# Fitting a minibinder to a bacterial molybdenum cofactor biosynthesis protein

This site on a bacterial molybdenum cofactor biosynthesis protein mixes exposed backbone, hydrophobic side chains and acidic residues. A binder has to cover the greasy parts while leaving the polar groups with hydrogen-bond partners or access to water.

Target sequence: MDTDLMIRIEYLYLSPGHNFFGHHGADAGGHPVLAVREVECVAGRGLRGDRFFDFKPDYKGQVTFFDGAIYDELCIRFDVHDREPSVFRRNIITRGVDLNALIGVEFEIQGVRFLGCAECSPCHWMNQAFGPGTEAALKGRGGLRAKILKDGILRVDDPSV

Starting binder sequence: MKTVIYEASYMQDGERVDLEVTITWYDNGYLRLKVRATGAINISRRDVIRNALLVAREARRRQ

The predicted pose of the binder on its target:
């Protein structure tokens, strides 16, 4: 069996986050998601500018990943062409890796070191955000929660890389 | 650009899996692993990736 692993970054997203507001019925989708070209990873703390930065000690979700190939598959399968991967609210959209293979192991992207911690479960709200059946289609492949083990800067890769 | 080749092995369900891991570190910080796995009838791709990453971590540490 032959395999080739080269982890590439297609998109980077930060969610600065807002506190809960006292009035329910307000637009829950009012939290911005920022598309960025680079992000500072800080060991033990998270992504600078993200709402989970310094969330709590040893947090398993310091950073989240989603597979860009799965986003592409969903777009084709559900005929959706007007949504960005940011609708899934993951930080890093990757290509070239099975993210579930990274659970429990250390890995490196662009010199930044991570520990894969757990699968991100798909959520019911994704059916509204992307389309009916999305949560079910993402079962077992909703993304990866990880810790940062070494400081560094991640950058969006050239698509041809 | 630096390329090294490591050989390693691990056990899968009582069968030995042999790895040849070609590791390339690019000047721009990218890492590529090319892995050949042999020895067991039904080799888990996920286990190959996990073990290749352990090889790569050890190789990095020795630099």
């Amino acid at each position: 069996m032959d395999t080739d692993l080269m982890i590439r970054i297609e998109y980077l997203y930060l969610s600065p986050g807002h506190n809960f507001f006292g009035h329910h019925g307000a637009d829950a989708g009012g939290h911005p998601v920022l598309a960025v070209r680079e992000v500072e990873c800080v060991a033990g703390r998270g992504l600078r500018g993200d709402r989970f930065f310094d969330f709590k000690p040893d947090y398993k979700g310091q950073v989240t990943f989603f597979d860009g190939a799965i986003y592409d598959e969903l777009c084709i399968r559900f005929d959706v062409h007007d949504r960005e991967p940011s609708v899934f609210r993951r930080n890093i959209i990757t290509r070239g890796v099975d993210l579930n293979a990274l659970i429990g192991v250390e890995f490196e992207i662009q010199g930044v070191r991570f520990l894969g911690c757990a699968e991100c479960s798909p959520c019911h709200w994704m059916n509204q955000a992307f389309g009916p059946g999305t949560e079910a289609a993402l079962k077992g492949r909703g993304g990866l929660r990880a810790k940062i083990l070494k400081d560094g800067i991640l950058r969006v890769d050239d698509p041809s890389v | 650009m630096k390329t090294v080749i490591y050989e390693a092995s691990y056990m899968q369900d009582g069968e030995r899996v042999d790895l040849e891991v070609t590791i390339t570190w690019y000047d721009n910080g990218y890492l590529r692993l090319k892995v050949r796995a042999t020895g067991a009838i039904n080799i888990s791709r996920r286990d190959v990736i996990r073990n290749a990453l352990l090889v790569a971590r050890e190789a990095r540490r020795r630099q």

All structures and binding effects here come from computation, with none measured in an experiment.

The binder's third strand pairs with the backbone of target M1, T3 and L5. Its helix lies across target A101, V105 and F107, and several binder arginines form salt bridges with the surrounding acids.

## L53P

What happens when proline replaces L53 in the binder's helix?

Result: The mutant is predicted to bind far worse than the starting design. Leucine rests against target L5 and F107, whereas the proline version cannot be placed reliably. Proline lacks a backbone NH and probably disrupts the helix.

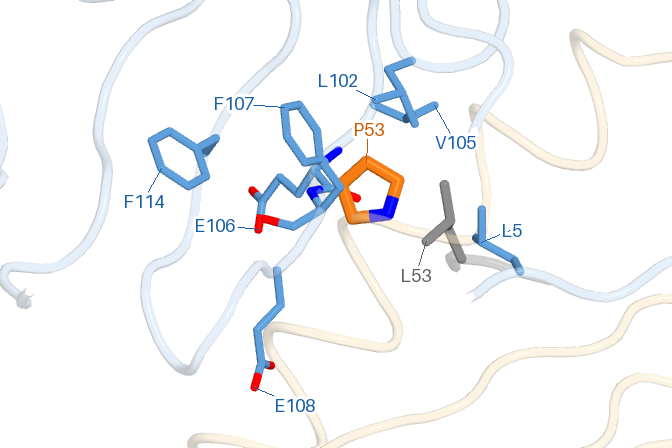
L53P laid onto the earlier design's pose, with the old side chain gray, the new one orange and target residues, including L5 and F107, blue. Each close-up shows one of several predicted models, with close polar atoms joined by dashes; some don't hold up in repeat predictions, and the text doesn't count them.

## V35I, R45K and L53K

How does isoleucine in the strand fare alongside two lysines in the helix?

Result: Predicted binding is far worse than at the start, and no dependable complex emerges. Originally, binder V35 touches target T3, binder R45 hydrogen-bonds to target D2 and T3, and binder L53 covers a hydrophobic patch. Burying a charge in that patch is a plausible cost, but the mutations are not separated.

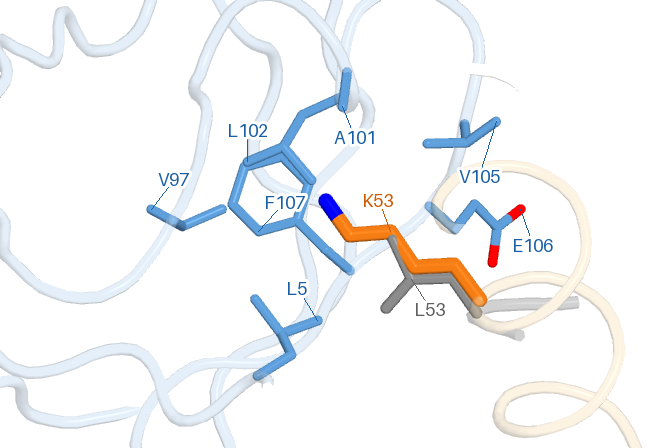
L53K superimposed on the earlier design's pose, near target L5, L102 and F107.

## G29L, R50K and R57L

What if a strand glycine becomes leucine while two helix arginines change?

Result: This mutant is also predicted to bind far worse than the start. Binder K50 loses arginine's hydrogen bonds to the backbone of target N100, A101 and I103, and binder L57 touches target E106 without a salt bridge. Binder L29 adds contact with target Q110. Lysine's inability to match arginine's spread of hydrogen bonds may contribute.

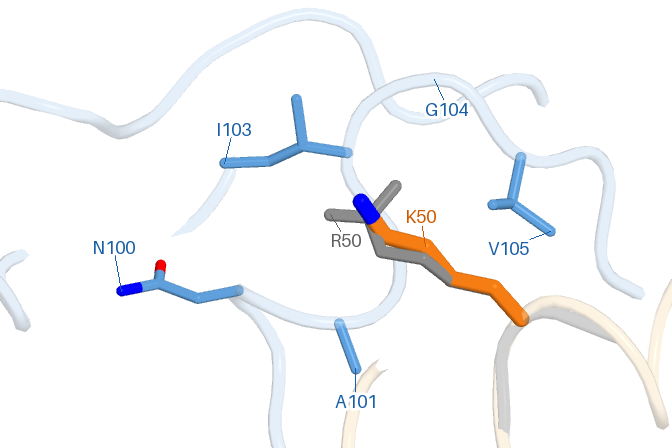
R50K beside target N100, A101 and I103.

## R57N

What does a short, neutral amide do at helix position 57?

Result: The mutant is predicted to bind better and becomes the best design so far. Asparagine trades the salt bridge with target E106 for a hydrogen bond to that residue's backbone, while binder R60 switches its salt bridge from target E108 to E106. A short link to backbone may be worth more here than a flexible charge pair.

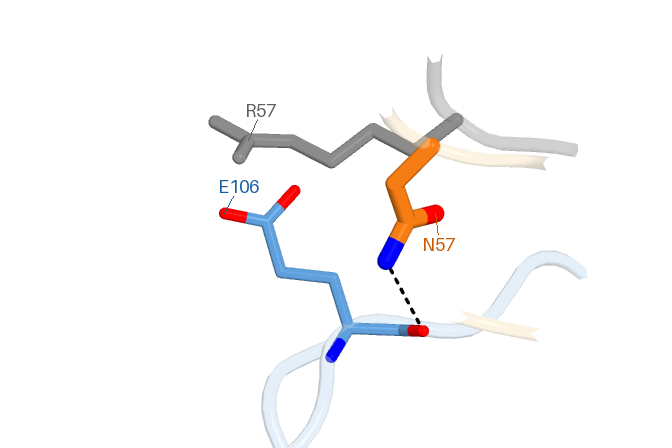
R57N next to target E106.

## L53N

With R57N carried forward, how does asparagine fare at position 53?

Result: Binding is predicted to be far worse. In the best design so far, binder L53 touches target L5 and V105; asparagine keeps only V105. Although similar in size to leucine, the amide probably finds too few polar partners in this patch.

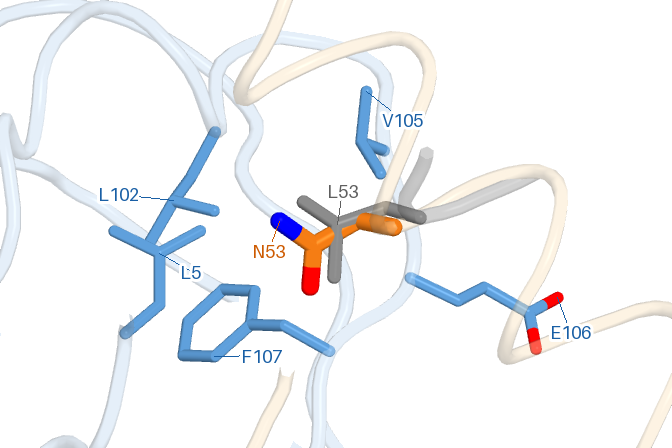
L53N among target L5, V105 and F107.

## V35A, I43P and R61P

What follows from a smaller strand residue and prolines in the loop and helix?

Result: This combination is predicted to bind worse than the R57N design. Binder A35 still pairs with target T3, and binder P43 still touches target M1. Position 61 loses a salt bridge with target E106, and proline may also fray the helix end, though neither effect is isolated.

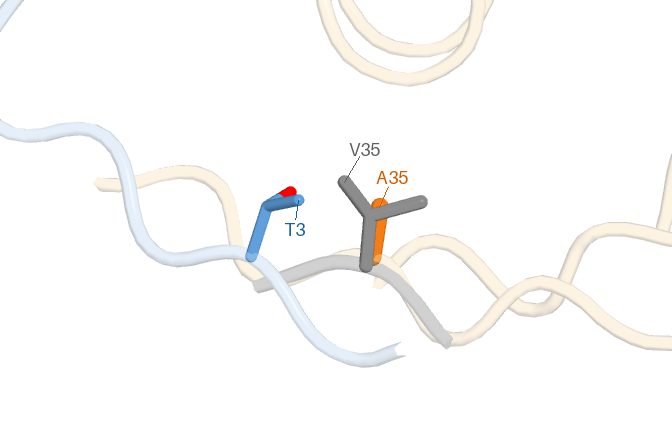
V35A opposite target T3.

## L31Y, R36W and S44F

How do aromatic rings in the strand and loop affect the design?

Result: The mutant is predicted to bind worse than the best design so far. Binder Y31 makes fuller contact with target E108, while F44, like serine, only grazes target M1. Binder W36 leans on target D2 where arginine forms a salt bridge. Rings may be poor partners for these acids.

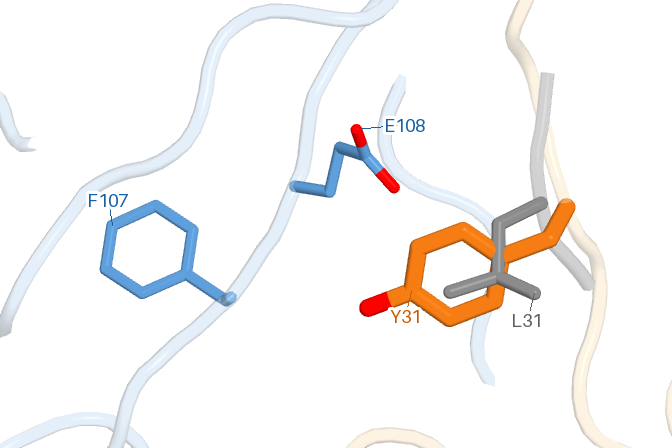
L31Y near target F107 and E108.

## Y30D, A37N and R61N

What do an aspartate and two asparagines change?

Result: Predicted binding is worse than with R57N alone. Binder D30 loses tyrosine's hydrogen bonds to target Q110 and D157 and sits near the latter's negative charge, suggesting repulsion. Binder N37 keeps its backbone pairing with target M1, but N61 lacks the salt bridge to target E106, so the cost may be shared.

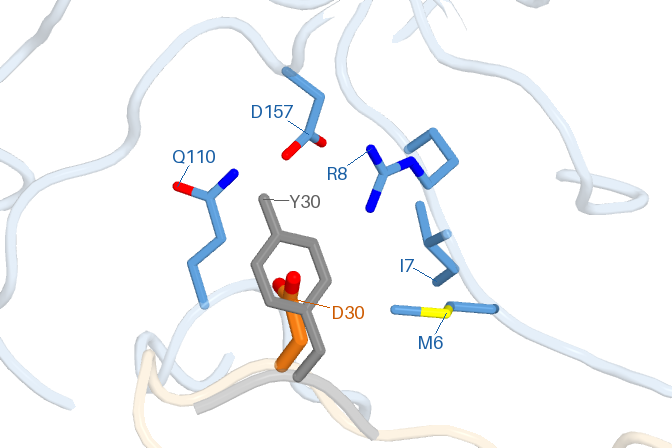
Y30D beside target M6, Q110 and D157.

## R36K

Does it matter which positive side chain occupies strand position 36?

Result: The mutant is predicted to bind about as well as the best design so far, and is not kept. Lysine only brushes target M1 and D2, giving up arginine's salt bridge with D2. That charge pair apparently contributes little.

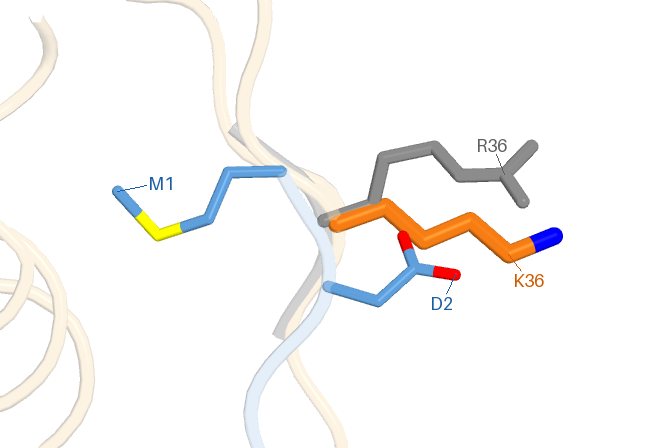
R36K alongside target M1 and D2.

## R45F

What happens with phenylalanine at the beginning of the helix?

Result: This mutant is predicted to bind far worse than the R57N design. Binder R45 lies against target M1 and T3, hydrogen-bonding to T3 and the backbone of D2. A rigid ring might crowd this spot, but there is no trustworthy model of the new contacts.

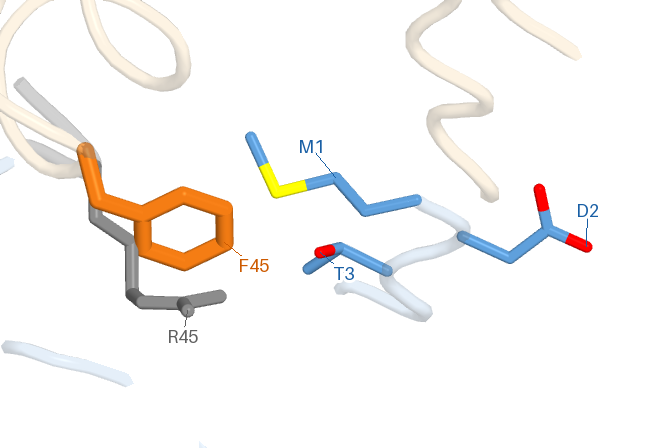
R45F near target M1, D2 and T3.

## L33E, V35A and R45E

How do two glutamates and an alanine fare together?

Result: Predicted binding is essentially unchanged, and the R57N design stays. Binder E33 and A35 preserve the backbone pairing, although E33 loses leucine's packing against target L5. Binder E45 still touches target M1 without arginine's hydrogen bonds. Those bonds seem dispensable in this combination, so their loss alone is unlikely to explain R45F.

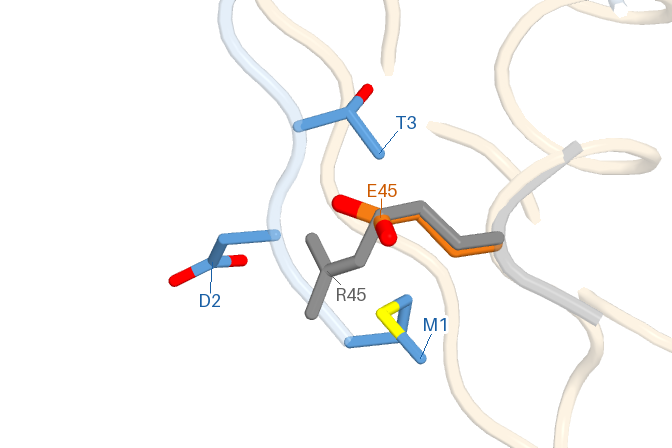
R45E near target M1, D2 and T3.

## L53Y

What does tyrosine do in the middle of the helix?

Result: The mutant is predicted to bind better, and L53Y joins R57N in the best design so far. Where leucine touches target L5 and V105, tyrosine reaches target L102 and F107. Its broad ring probably fills the hydrophobic patch more fully than leucine, proline, lysine or asparagine can.

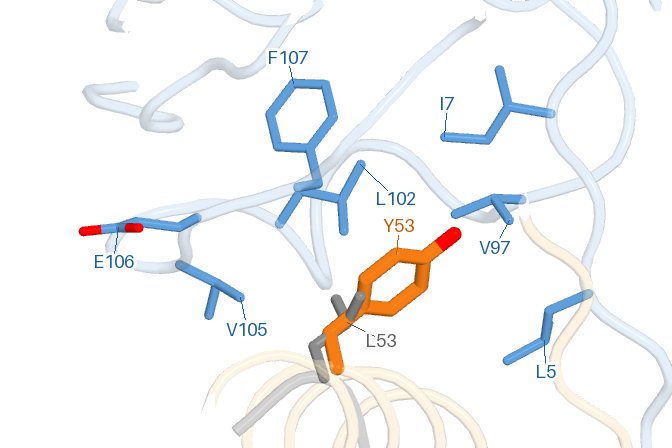
L53Y among target L5, L102, V105 and F107.

## A37M

What if strand position 37 carries a longer side chain?

Result: Binding is predicted to be far worse than for the best design so far. Methionine keeps the backbone bond to target M1 and adds packing against it, but binder I43 and V48 both lose touch with that residue. The longer chain appears to displace its neighbours.

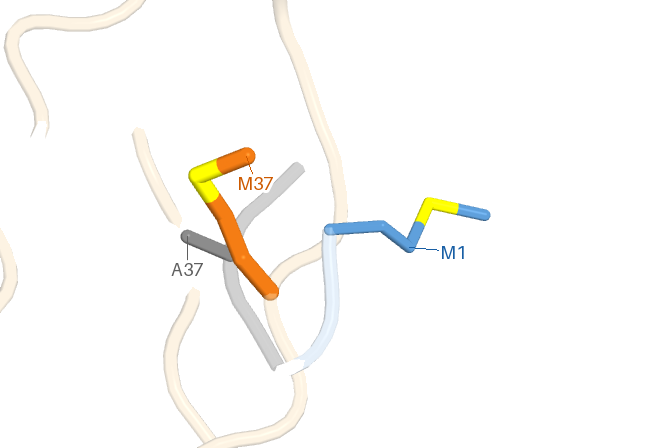
A37M beside target M1.

## L33H

How does histidine compare with leucine at strand position 33?

Result: This mutant is predicted to bind far worse than the best design so far. Both residues pair with and rest against target L5, so local contacts do not explain the drop. Further along, binder G29 loses its backbone bond to target G111. Since glutamate is tolerated here in combination, ring shape is a likelier cause than polarity.

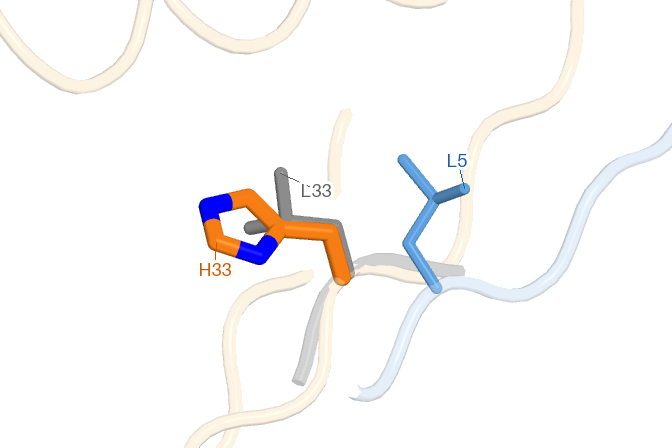
L33H opposite target L5.

## I43M

What does methionine change in the loop before the helix?

Result: Predicted binding stays level with the best design so far, and isoleucine is retained. Either side chain contacts target M1, suggesting some freedom of shape at this position.

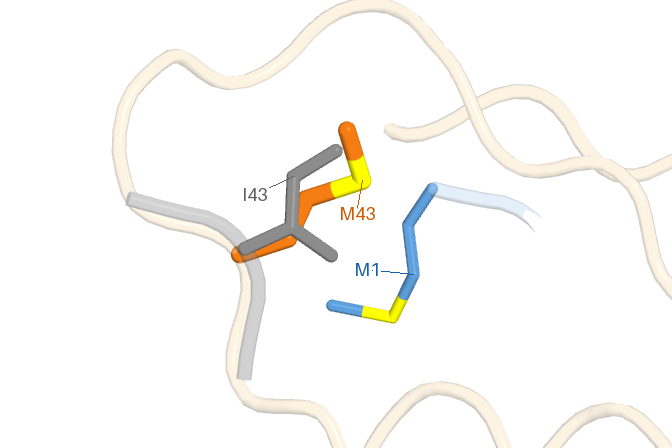
I43M next to target M1.

## Y30Q, A37S and R60H

What comes of glutamine and serine in the strand with histidine in the helix?

Result: The mutant is predicted to bind better than the best design so far, and all three mutations are kept. Binder Q30 gives up tyrosine's packing, retains a hydrogen bond to target D157 and adds one to the backbone of target I7. Binder S37 adds a hydrogen bond to the backbone of target M1. Binder H60 exchanges a salt bridge with target E108 for contact with target R113, which binder N57 now also hydrogen-bonds. The new bonds to backbone may help, but no single mutation can take the credit.

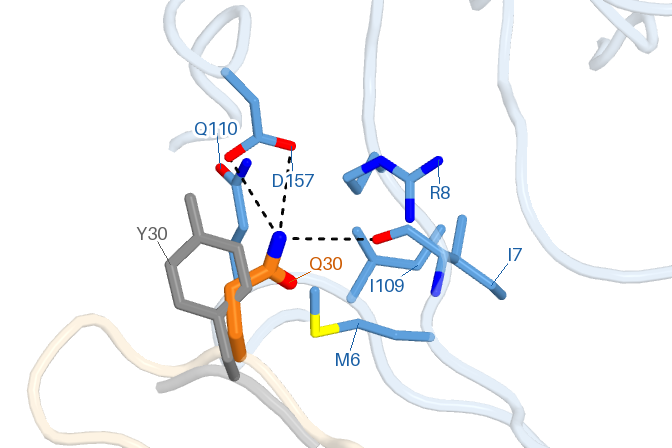
Y30Q among target M6, I7, Q110 and D157.

## What the predictions favor

The best design overall carries Y30Q, A37S, L53Y, R57N and R60H, and is predicted to bind far better than the start.

Its sequence: MKTVIYEASYMQDGERVDLEVTITWYDNGQLRLKVRSTGAINISRRDVIRNAYLVANEAHRRQ

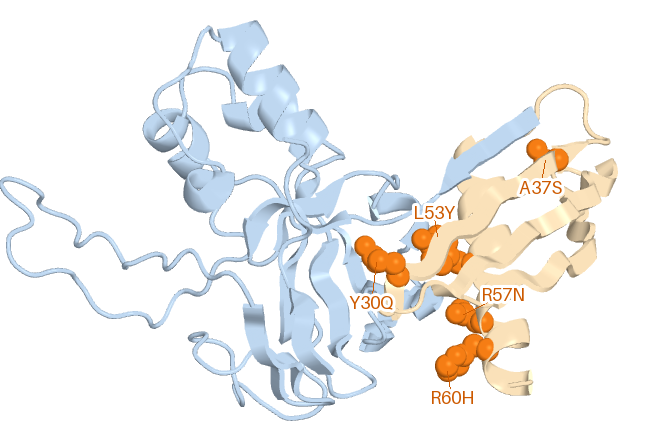
The whole final complex, with the target pale blue, the binder pale orange and side chains that differ from the start as orange spheres.

The predictions favor a binder strand whose positions 33, 35 and 37 pair with target L5, T3 and M1, beside a helix that covers the hydrophobic patch. The clearest side-chain preferences are tyrosine at 53, against target L102 and F107, and asparagine at 57, reaching the backbone of target E106. Position 37 suits a small residue.

Support for glutamine at 30, histidine at 60 and arginine at 50 comes only from combined mutations. Lysine at 36 and methionine at 43 make little difference.

The predictions disfavor proline or a small polar residue at 53, bulk at 37, histidine at 33 and phenylalanine at 45. Less certainly, they also argue against lysine at 53 and an acid at 30 facing target D157.